# Editing a nanobody against a bacterial 2Fe-2S ferredoxin-type protein

A surface that mixes hydrophobic and polar groups asks a binder to cover the former closely without depriving the latter of hydrogen bonds. The site on this bacterial 2Fe-2S ferredoxin-type domain-containing protein posed that problem, with tyrosines, prolines and aliphatic side chains lying among amides and charges. All structures and binding effects described here came from computation, and none was measured.

Target sequence: MPNIIFIQPDKSEQHISVTSGTSVKDGAVDNSVVGIDANCGGSCACATCHIYIAPEWVGKIEGAEEEENDLLDSATNVQDNSRLSCQIVMTDAMDGLKVYVPVSA

Starting nanobody (VHH): QVQLVESGGGLVQAGGSLRLSCAASGRTALIFAVGWFRQAPGKEREFVAAIDFIWRNTYYADSVKGRFTISRDNAKNTVYLQMNSLKPEDTAVYYCAAASGLLYEDITPSDFDYWGQGTQVTVSS

Folding the sequences together gives this model.
Amino acid sequence: MPNIIFIQPDKSEQHISVTSGTSVKDGAVDNSVVGIDANCGGSCACATCHIYIAPEWVGKIEGAEEEENDLLDSATNVQDNSRLSCQIVMTDAMDGLKVYVPVSA
Amino acid sequence: QVQLVESGGGLVQAGGSLRLSCAASGRTALIFAVGWFRQAPGKEREFVAAIDFIWRNTYYADSVKGRFTISRDNAKNTVYLQMNSLKPEDTAVYYCAAASGLLYEDITPSDFDYWGQGTQVTVSS
């Protein structure tokens, strides 16, 4: 089971194991990760699942598609490594994926 | 591959102000923090200030705290160092540097992966 590492603004780490095929957002919500919201009902319509990808992982996962990029334009504090966590589906090759939780606006 | 270009250096009288700029280009998604270091002739490179890009935490050397302010323009991938109340002791080559990981206390040059060419700041008495 691949692990996801969530880094909070206070630099604390949360290590969460999920089955392959689980989205980063679902892993976060199912394990009560603060700062990643389920209010969109899982459709990713409101950019509340915004996260930052660790630099060592940026080239190792598939990039955002056009629809995700359009929705990210409405998020707060978007950086070059921003993604919507609902659009990132875990595989066994992604074990140890590290992501950073934005500060709540 | 990240390129950093410093600008804004020059000659200024003691008590004056300068604003340094660090423009990043290339694979900027690799950048998690930017810092400023300075090196006077015959001395080792010294930490000045840094800002992280994730949470915007700022860090300052004690010698510049209260006089220097680091900030970032998100839209332009540019980091600024506002230097006020300059002293002759601030005379140095100022280097911009970028890190691909989190910064902690005790910031050193080894925490940074990418470096600019430097810009001269000279403070006359």
């Amino acid at each position: 089971m691949p692990n996801i590492i969530f880094i909070q603004p206070d630099k604390s780490e949360q290590h969460i194991s999920v089955t392959s095929g689980t989205s980063v957002k679902d892993g976060a919500v199912d394990n009560s990760v603060v700062g990643i919201d389920a209010n969109c009902g899982g459709s990713c319509a409101c950019a509340t699942c915004h996260i930052y990808i660790a630099p060592e992982w940026v080239g190792k996962i598939e990039g955002a598609e056009e629809e995700e990029n359009d929705l990210l334009d409405s998020a707060t504090n978007v950086q070059d490594n921003s993604r919507l966590s609902c659009q990132i589906v875990m595989t066994d090759a992604m074990d140890g994926l590290k992501v950073y939780v934005p500060v709540s606006a | 591959q990240v390129q950093l270009v410093e600008s804004g250096g020059g000659l200024v009288q003691a008590g004056g102000s300068l604003r340094l700029s660090c423009a990043a280009s290339g694979r900027t998604a690799l950048i998690f923090a930017v810092g400023w270091f300075r090196q006077a002739p015959g001395k080792e490179r010294e930490f000045v200030a840094a800002i992280d890009f994730i949470w915007r935490n700022t860090y300052y050397a004690d010698s510049v705290k209260g006089r220097f302010t680091i900030s970032r323009d998100n839209a332009k991938n540019t980091v600024y160092l506002q230097m006020n109340s300059l002293k002759p002791e601030d005379t140095a080559v100022y280097y911009c540097a970028a890190a691909s990981g989190l910064l902690y206390e005790d910031i050193t040059p080894s925490d940074f992966d990418y470096w600019g060419q430097g810009t001269q700041v000279t403070v006359s008495s």

Residues are numbered sequentially along each chain, without an antibody numbering scheme. The binder's CDR1 loop began against target Pro55 and Asp80, CDR2 reached from target Gln79 across to Ile7 and Tyr100, and CDR3 met target Lys11, Pro55 and Tyr100. Every step edited the binder and was compared with the best design so far.

## Step 1: p.Ile54Val

Computed binding went down with p.Ile54Val in CDR2. The isoleucine had rested against target Tyr52 and Tyr100, whereas the valine variant could not be placed reliably. Valine is one carbon shorter and may have lacked the reach to fill the space beside those rings. Ile54 stayed.

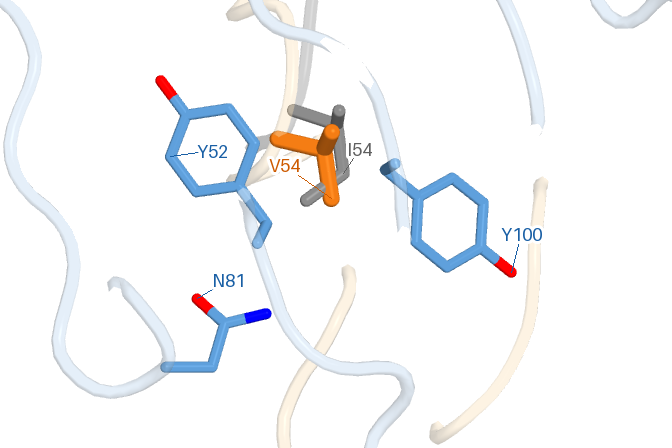
The p.Ile54Val edit with target Tyr52, Asn81 and Tyr100, showing the old side chain in gray, the new one in orange and target residues in blue. The close-ups each come from a single predicted structure, whose polar contacts are dashed; the text follows the consensus of the predictions, so the two can differ.

## Step 2: p.Leu102Phe

The CDR3 edit p.Leu102Phe ranked worse and was dropped. Leucine had lain against target Tyr100, but phenylalanine gave no dependable model of the complex. Although both are hydrophobic, a rigid ring may have fitted less readily than a branched chain.

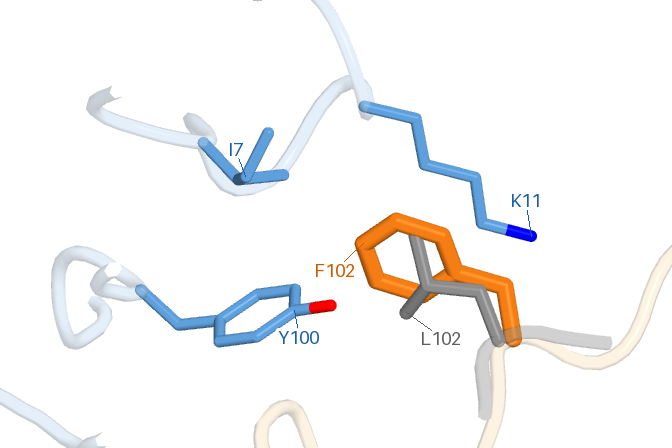
Close-up of p.Leu102Phe with target Ile7, Lys11 and Tyr100.

## Step 3: p.Trp55Leu

The predicted effect of p.Trp55Leu in CDR2 was negative. Tryptophan had touched target Ile7, Gln8, Pro9, Tyr100 and Val103 and hydrogen-bonded to the backbone of target Val101. Leucine offers neither that broad face nor a side-chain hydrogen-bond donor, which may explain why the binder's position became uncertain. Trp55 remained.

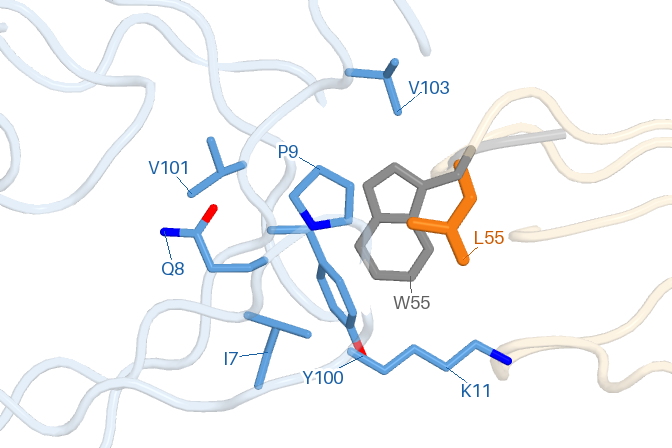
The p.Trp55Leu edit amid target Ile7, Gln8, Pro9, Lys11, Tyr100, Val101 and Val103.

## Step 4: p.Trp55Met

With p.Trp55Met, the modelled interaction also got weaker, and the edit was discarded. Again no trustworthy arrangement emerged. Methionine is more flexible than leucine, but it too lacks the indole's area and NH group. Together, the two variants suggested that hydrophobicity alone was insufficient here.

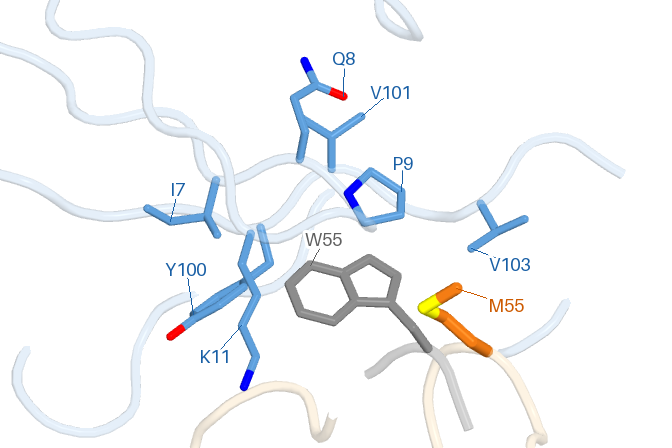
Target Ile7, Gln8, Pro9, Lys11, Tyr100, Val101 and Val103 around p.Trp55Met.

## Step 5: p.Arg56Lys

The CDR2 edit p.Arg56Lys ranked better and entered the best design so far. Both side chains are positively charged, and both only grazed target Asn77. Elsewhere, binder Phe32 lost contact with target Ala54 and Pro55. These contacts did not account for the improvement.

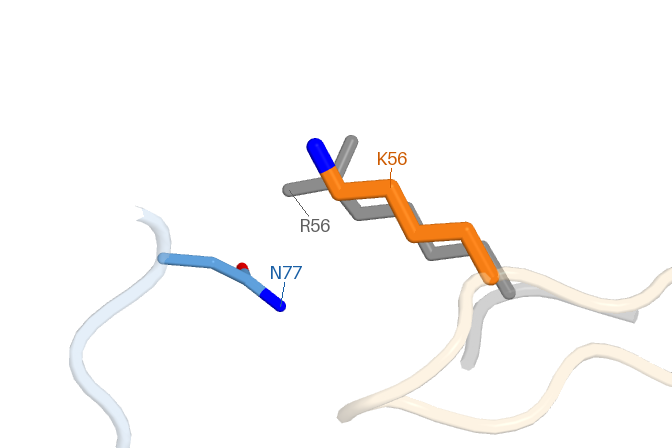
The p.Arg56Lys edit beside target Asn77.

## Step 6: p.Phe53Trp

In CDR2, p.Phe53Trp was expected to reduce affinity and was not kept. The backbone hydrogen bond to target Gln79 survived, and the larger ring added side-chain contact with that residue. More contact was therefore no guarantee of a better prediction, perhaps because a bulky ring suited this polar loop poorly.

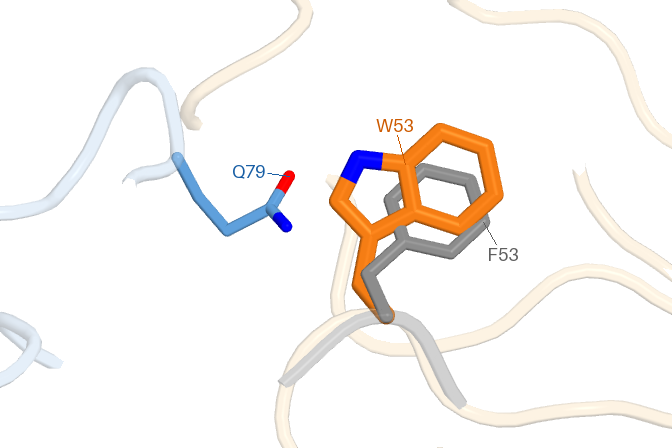
Close-up of p.Phe53Trp with target Gln79.

## Step 7: p.Lys56Leu and p.Leu102Glu

Combining p.Lys56Leu with p.Leu102Glu lowered computed binding, so the pair was set aside. Leu56 had no consistent target partner. Glu102 exchanged hydrophobic contact with target Tyr100 for a hydrogen bond to it and a salt bridge to target Lys98, while binder Phe32 regained target Pro55.

However, binder Leu103 and Tyr104 both lost target Lys11, and binder Ile54 lost a backbone hydrogen bond to target Asn77. The new polar bonds may not have repaid those losses and the cost of stripping water from a carboxylate, though neither edit was isolated.

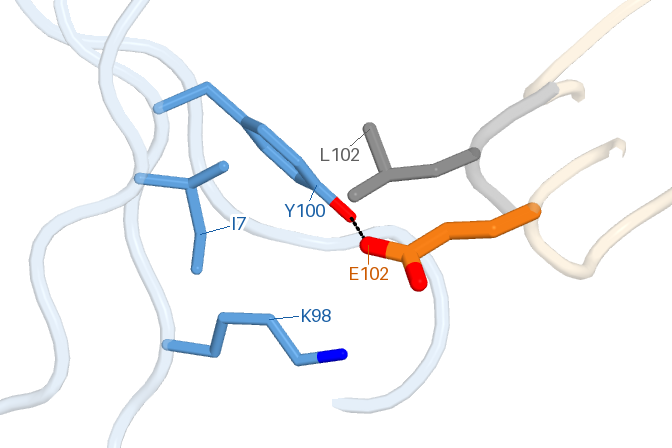
The p.Leu102Glu edit with target Ile7, Lys98 and Tyr100.

## Step 8: p.Asn57Tyr and p.Ser100Tyr

The pair p.Asn57Tyr and p.Ser100Tyr ranked worse and was not carried forward. In CDR2, asparagine had only brushed target Pro9, whereas tyrosine lay against it and hydrogen-bonded to its backbone. In CDR3, replacing serine removed that position's contact with target Pro55.

Binder Phe32 recovered Pro55, and the backbone of binder Ile54 switched from target Asn77 to Gln79. Binder Thr28 and Ala29 both lost target Asp80, suggesting a shift that loosened CDR1.

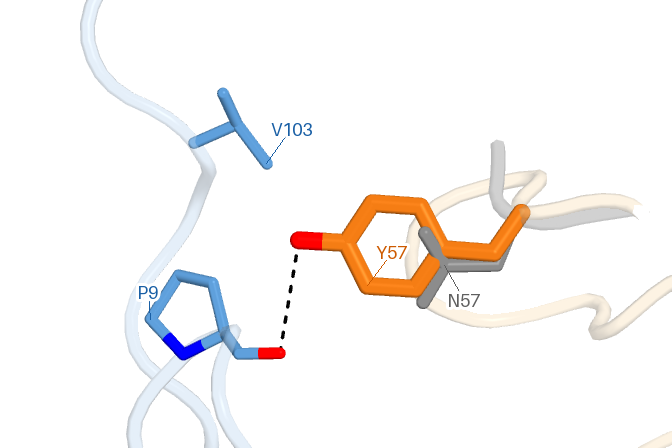
The p.Asn57Tyr edit near target Pro9 and Val103.

## Step 9: p.Tyr104Pro

Computed binding fell sharply with p.Tyr104Pro in CDR3, leaving the best design so far unchanged. Tyrosine had lain against target Lys11, whose long hydrocarbon stem can suit an aromatic face. Proline removes that face and restricts the backbone, and either change could explain why no convincing complex was obtained.

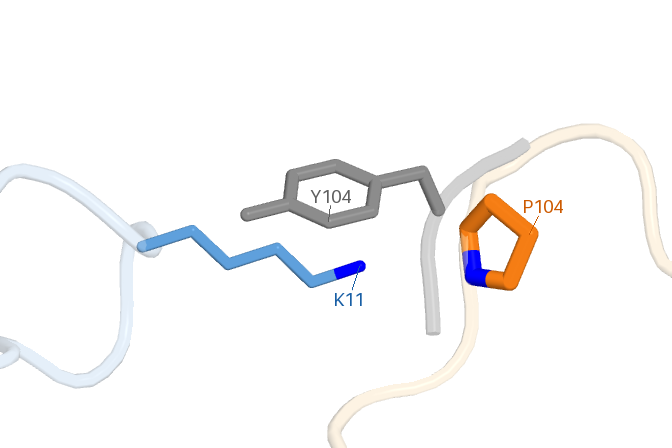
Close-up of p.Tyr104Pro with target Lys11.

## Step 10: p.Asn57Met

The predicted effect of p.Asn57Met was strongly negative, so Asn57 stayed. The binder no longer had a well-defined placement. Losing asparagine's faint contact with target Pro9 hardly explained so large a drop, although its polar group might have helped to shape CDR2.

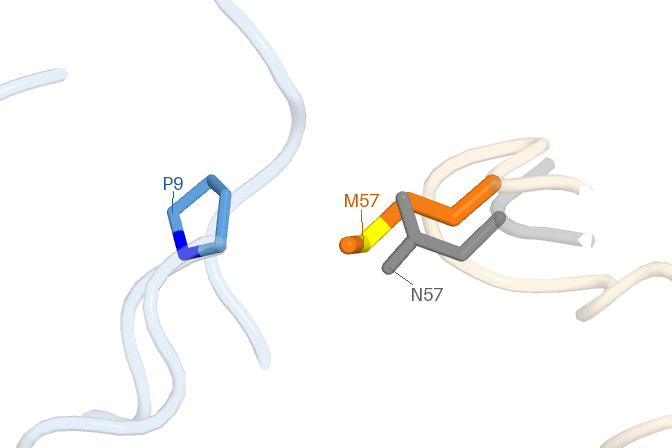
The p.Asn57Met edit beside target Pro9.

## Step 11: p.Ser100Tyr

On its own, p.Ser100Tyr ranked far worse and was rejected. Serine had sat against target Pro55, and with tyrosine the docking became unreliable, plausibly through crowding. This implicated the same edit in step 8, where the accompanying Tyr57 may have softened the damage.

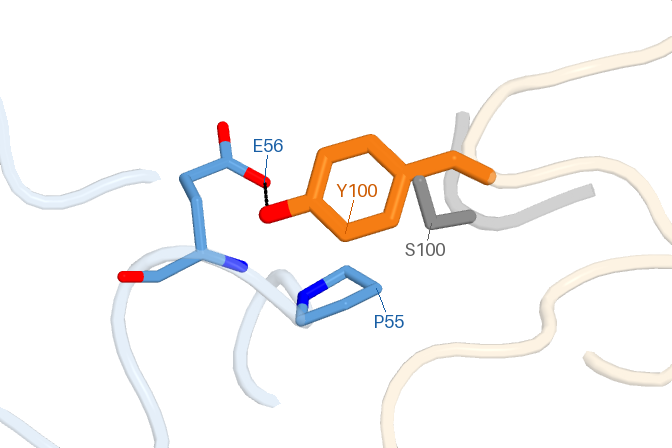
Target Pro55 and Glu56 alongside p.Ser100Tyr.

## Step 12: p.Ser100Met

The modelled interaction got much weaker with p.Ser100Met, and serine was retained. No credible binding geometry replaced its contact with target Pro55. Since a flexible chain fared badly as well as a rigid ring, the likely constraint was limited room or a need for serine's well-placed hydroxyl.

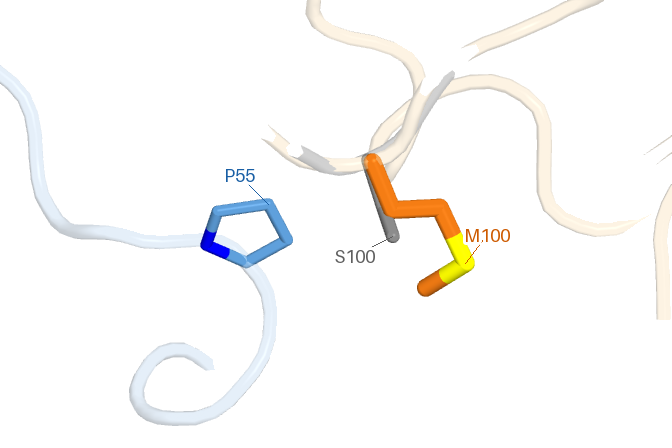
Close-up of p.Ser100Met with target Pro55.

## Step 13: p.Ile54Val and p.Tyr104Lys

Together, p.Ile54Val and p.Tyr104Lys were expected to reduce affinity greatly, and neither was kept. Ile54 had contacted target Tyr52, Tyr100 and, through its backbone, Asn77, while Tyr104 had met target Lys11. The variant's placement was too uncertain to trace new contacts. Valine had already ranked worse alone, and a lysine near target Lys11 may have added charge repulsion.

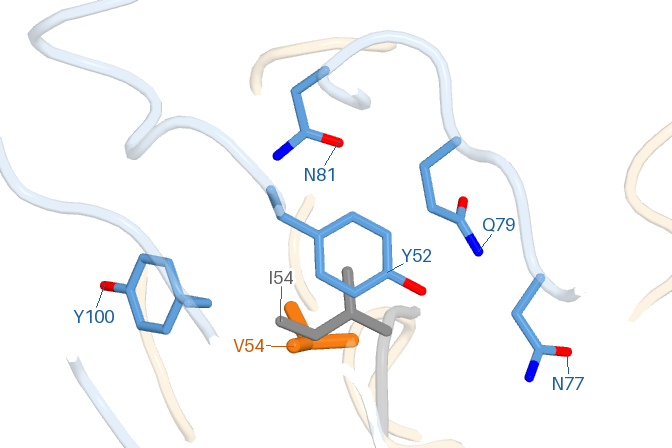
The p.Ile54Val edit with target Tyr52, Asn77, Gln79, Asn81 and Tyr100.

## Step 14: p.Phe32Met and p.Lys56Leu

Computed binding went up with p.Phe32Met and p.Lys56Leu, and both joined the best design so far. In CDR1, Phe32 had been touching only target Tyr100, whereas methionine reached Pro55 too, perhaps by bending where a ring could not. Leu56 settled against target Asn77, which lysine had merely skimmed.

Binder Trp55 gained target Pro102 and binder Leu102 gained target Lys11, although binder Ile54 lost target Tyr100. Neither edit could be credited alone, but Leu56 was evidently tolerated here, making Glu102 the likelier liability in step 7.

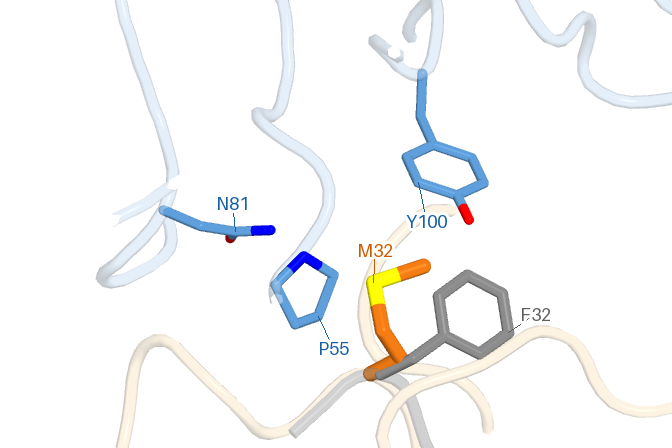
The p.Phe32Met edit among target Pro55, Asn81 and Tyr100.

## Step 15: p.Phe53Tyr and p.Ser100Val

The variant with p.Phe53Tyr and p.Ser100Val ranked far worse and was abandoned. Position 53 kept its backbone hydrogen bond to target Gln79 but lost the one to Asn77, and Val100 did not maintain serine's contact with target Pro55.

Binder Ile54 gained target Gln79 and Tyr100, but CDR1 suffered: Thr28 and Ala29 lost target Asp80, and Leu30 lost target Pro55. The loss of Asp80 echoed step 8, which also replaced Ser100, though the two edits here could not be separated.

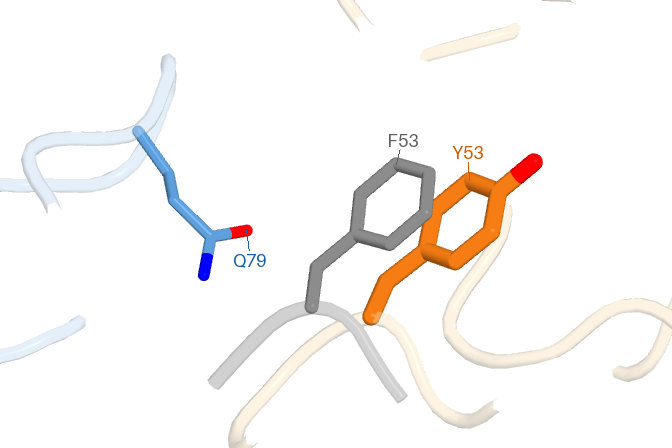
Close-up of p.Phe53Tyr with target Gln79.

## Step 16: p.Phe53Leu

The predicted effect of p.Phe53Leu was positive, and the edit was kept. Leucine preserved the backbone hydrogen bond to target Asn77, and neighbouring binder Ile54 regained target Tyr100. Both position 53 and binder framework Arg72 lost their hydrogen bonds to target Gln79. A smaller side chain may have let CDR2 seat more comfortably, consistent with the poorer showing of the tryptophan and tyrosine variants.

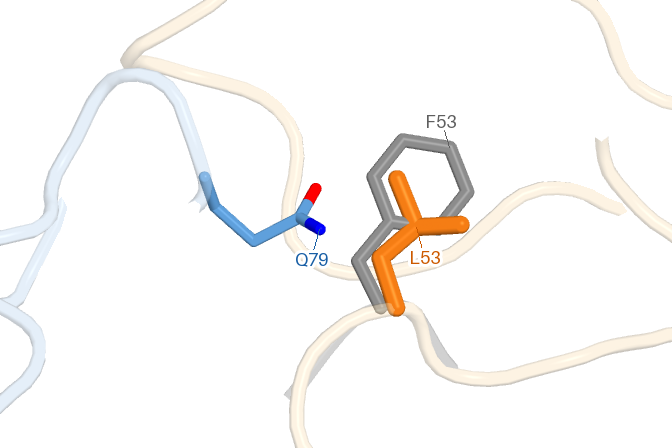
The p.Phe53Leu edit beside target Gln79.

## The resulting design

The best design overall carried p.Phe32Met, p.Phe53Leu and p.Arg56Leu, the last reached by way of lysine. It ranked far better than the start, and its interface was predicted with confidence.

Final sequence: QVQLVESGGGLVQAGGSLRLSCAASGRTALIMAVGWFRQAPGKEREFVAAIDLIWLNTYYADSVKGRFTISRDNAKNTVYLQMNSLKPEDTAVYYCAAASGLLYEDITPSDFDYWGQGTQVTVSS

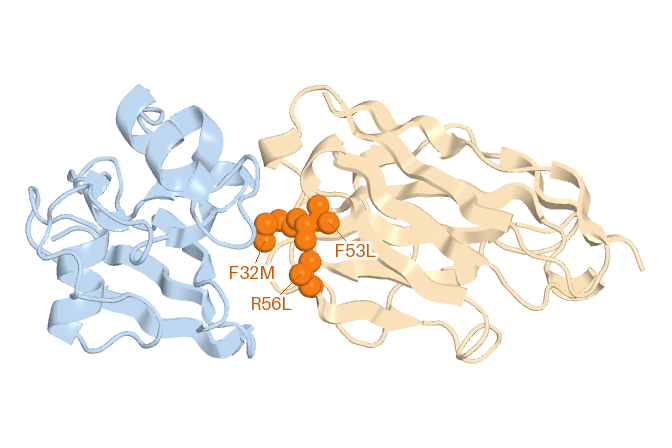
The final complex, with the target in pale blue, the binder in pale orange and side chains that differ from the start as orange spheres.

## What this target wants from a binder

The predictions favored a hydrophobic centre around target Tyr100. Binder Trp55 supplied a broad ring across target Ile7, Gln8, Pro9, Tyr100 and Val103, plus a hydrogen bond to the Val101 backbone. Around it, the preferred side chains were aliphatic: Ile54 against target Tyr52 and Tyr100, Leu102 against target Lys11 and Tyr100, and Met32 against target Pro55 and Tyr100.

At the edges, the models favored small Ser100 and hydrophobic Leu30 beside target Pro55, with aromatic Tyr104 and the Leu103 backbone engaging target Lys11. Binder Thr28 and Ala29 held target Asp80. The backbones of binder Leu53 and Ile54, along with framework Arg72, hydrogen-bonded to target Asn77, while framework Asn74 bonded to target Val78 and Gln79. Leucine was acceptable at binder position 56, without being a clear anchor.

The predictions argued against shrinking binder Ile54 or Trp55, enlarging Ser100 or residue 53, replacing Tyr104, and placing methionine at 57 or phenylalanine at 102. Glutamate at 102 was suspect too, though tested only in a pair. Overall, they favored side chains that fitted while preserving neighbouring contacts over those that simply added bulk or new bonds.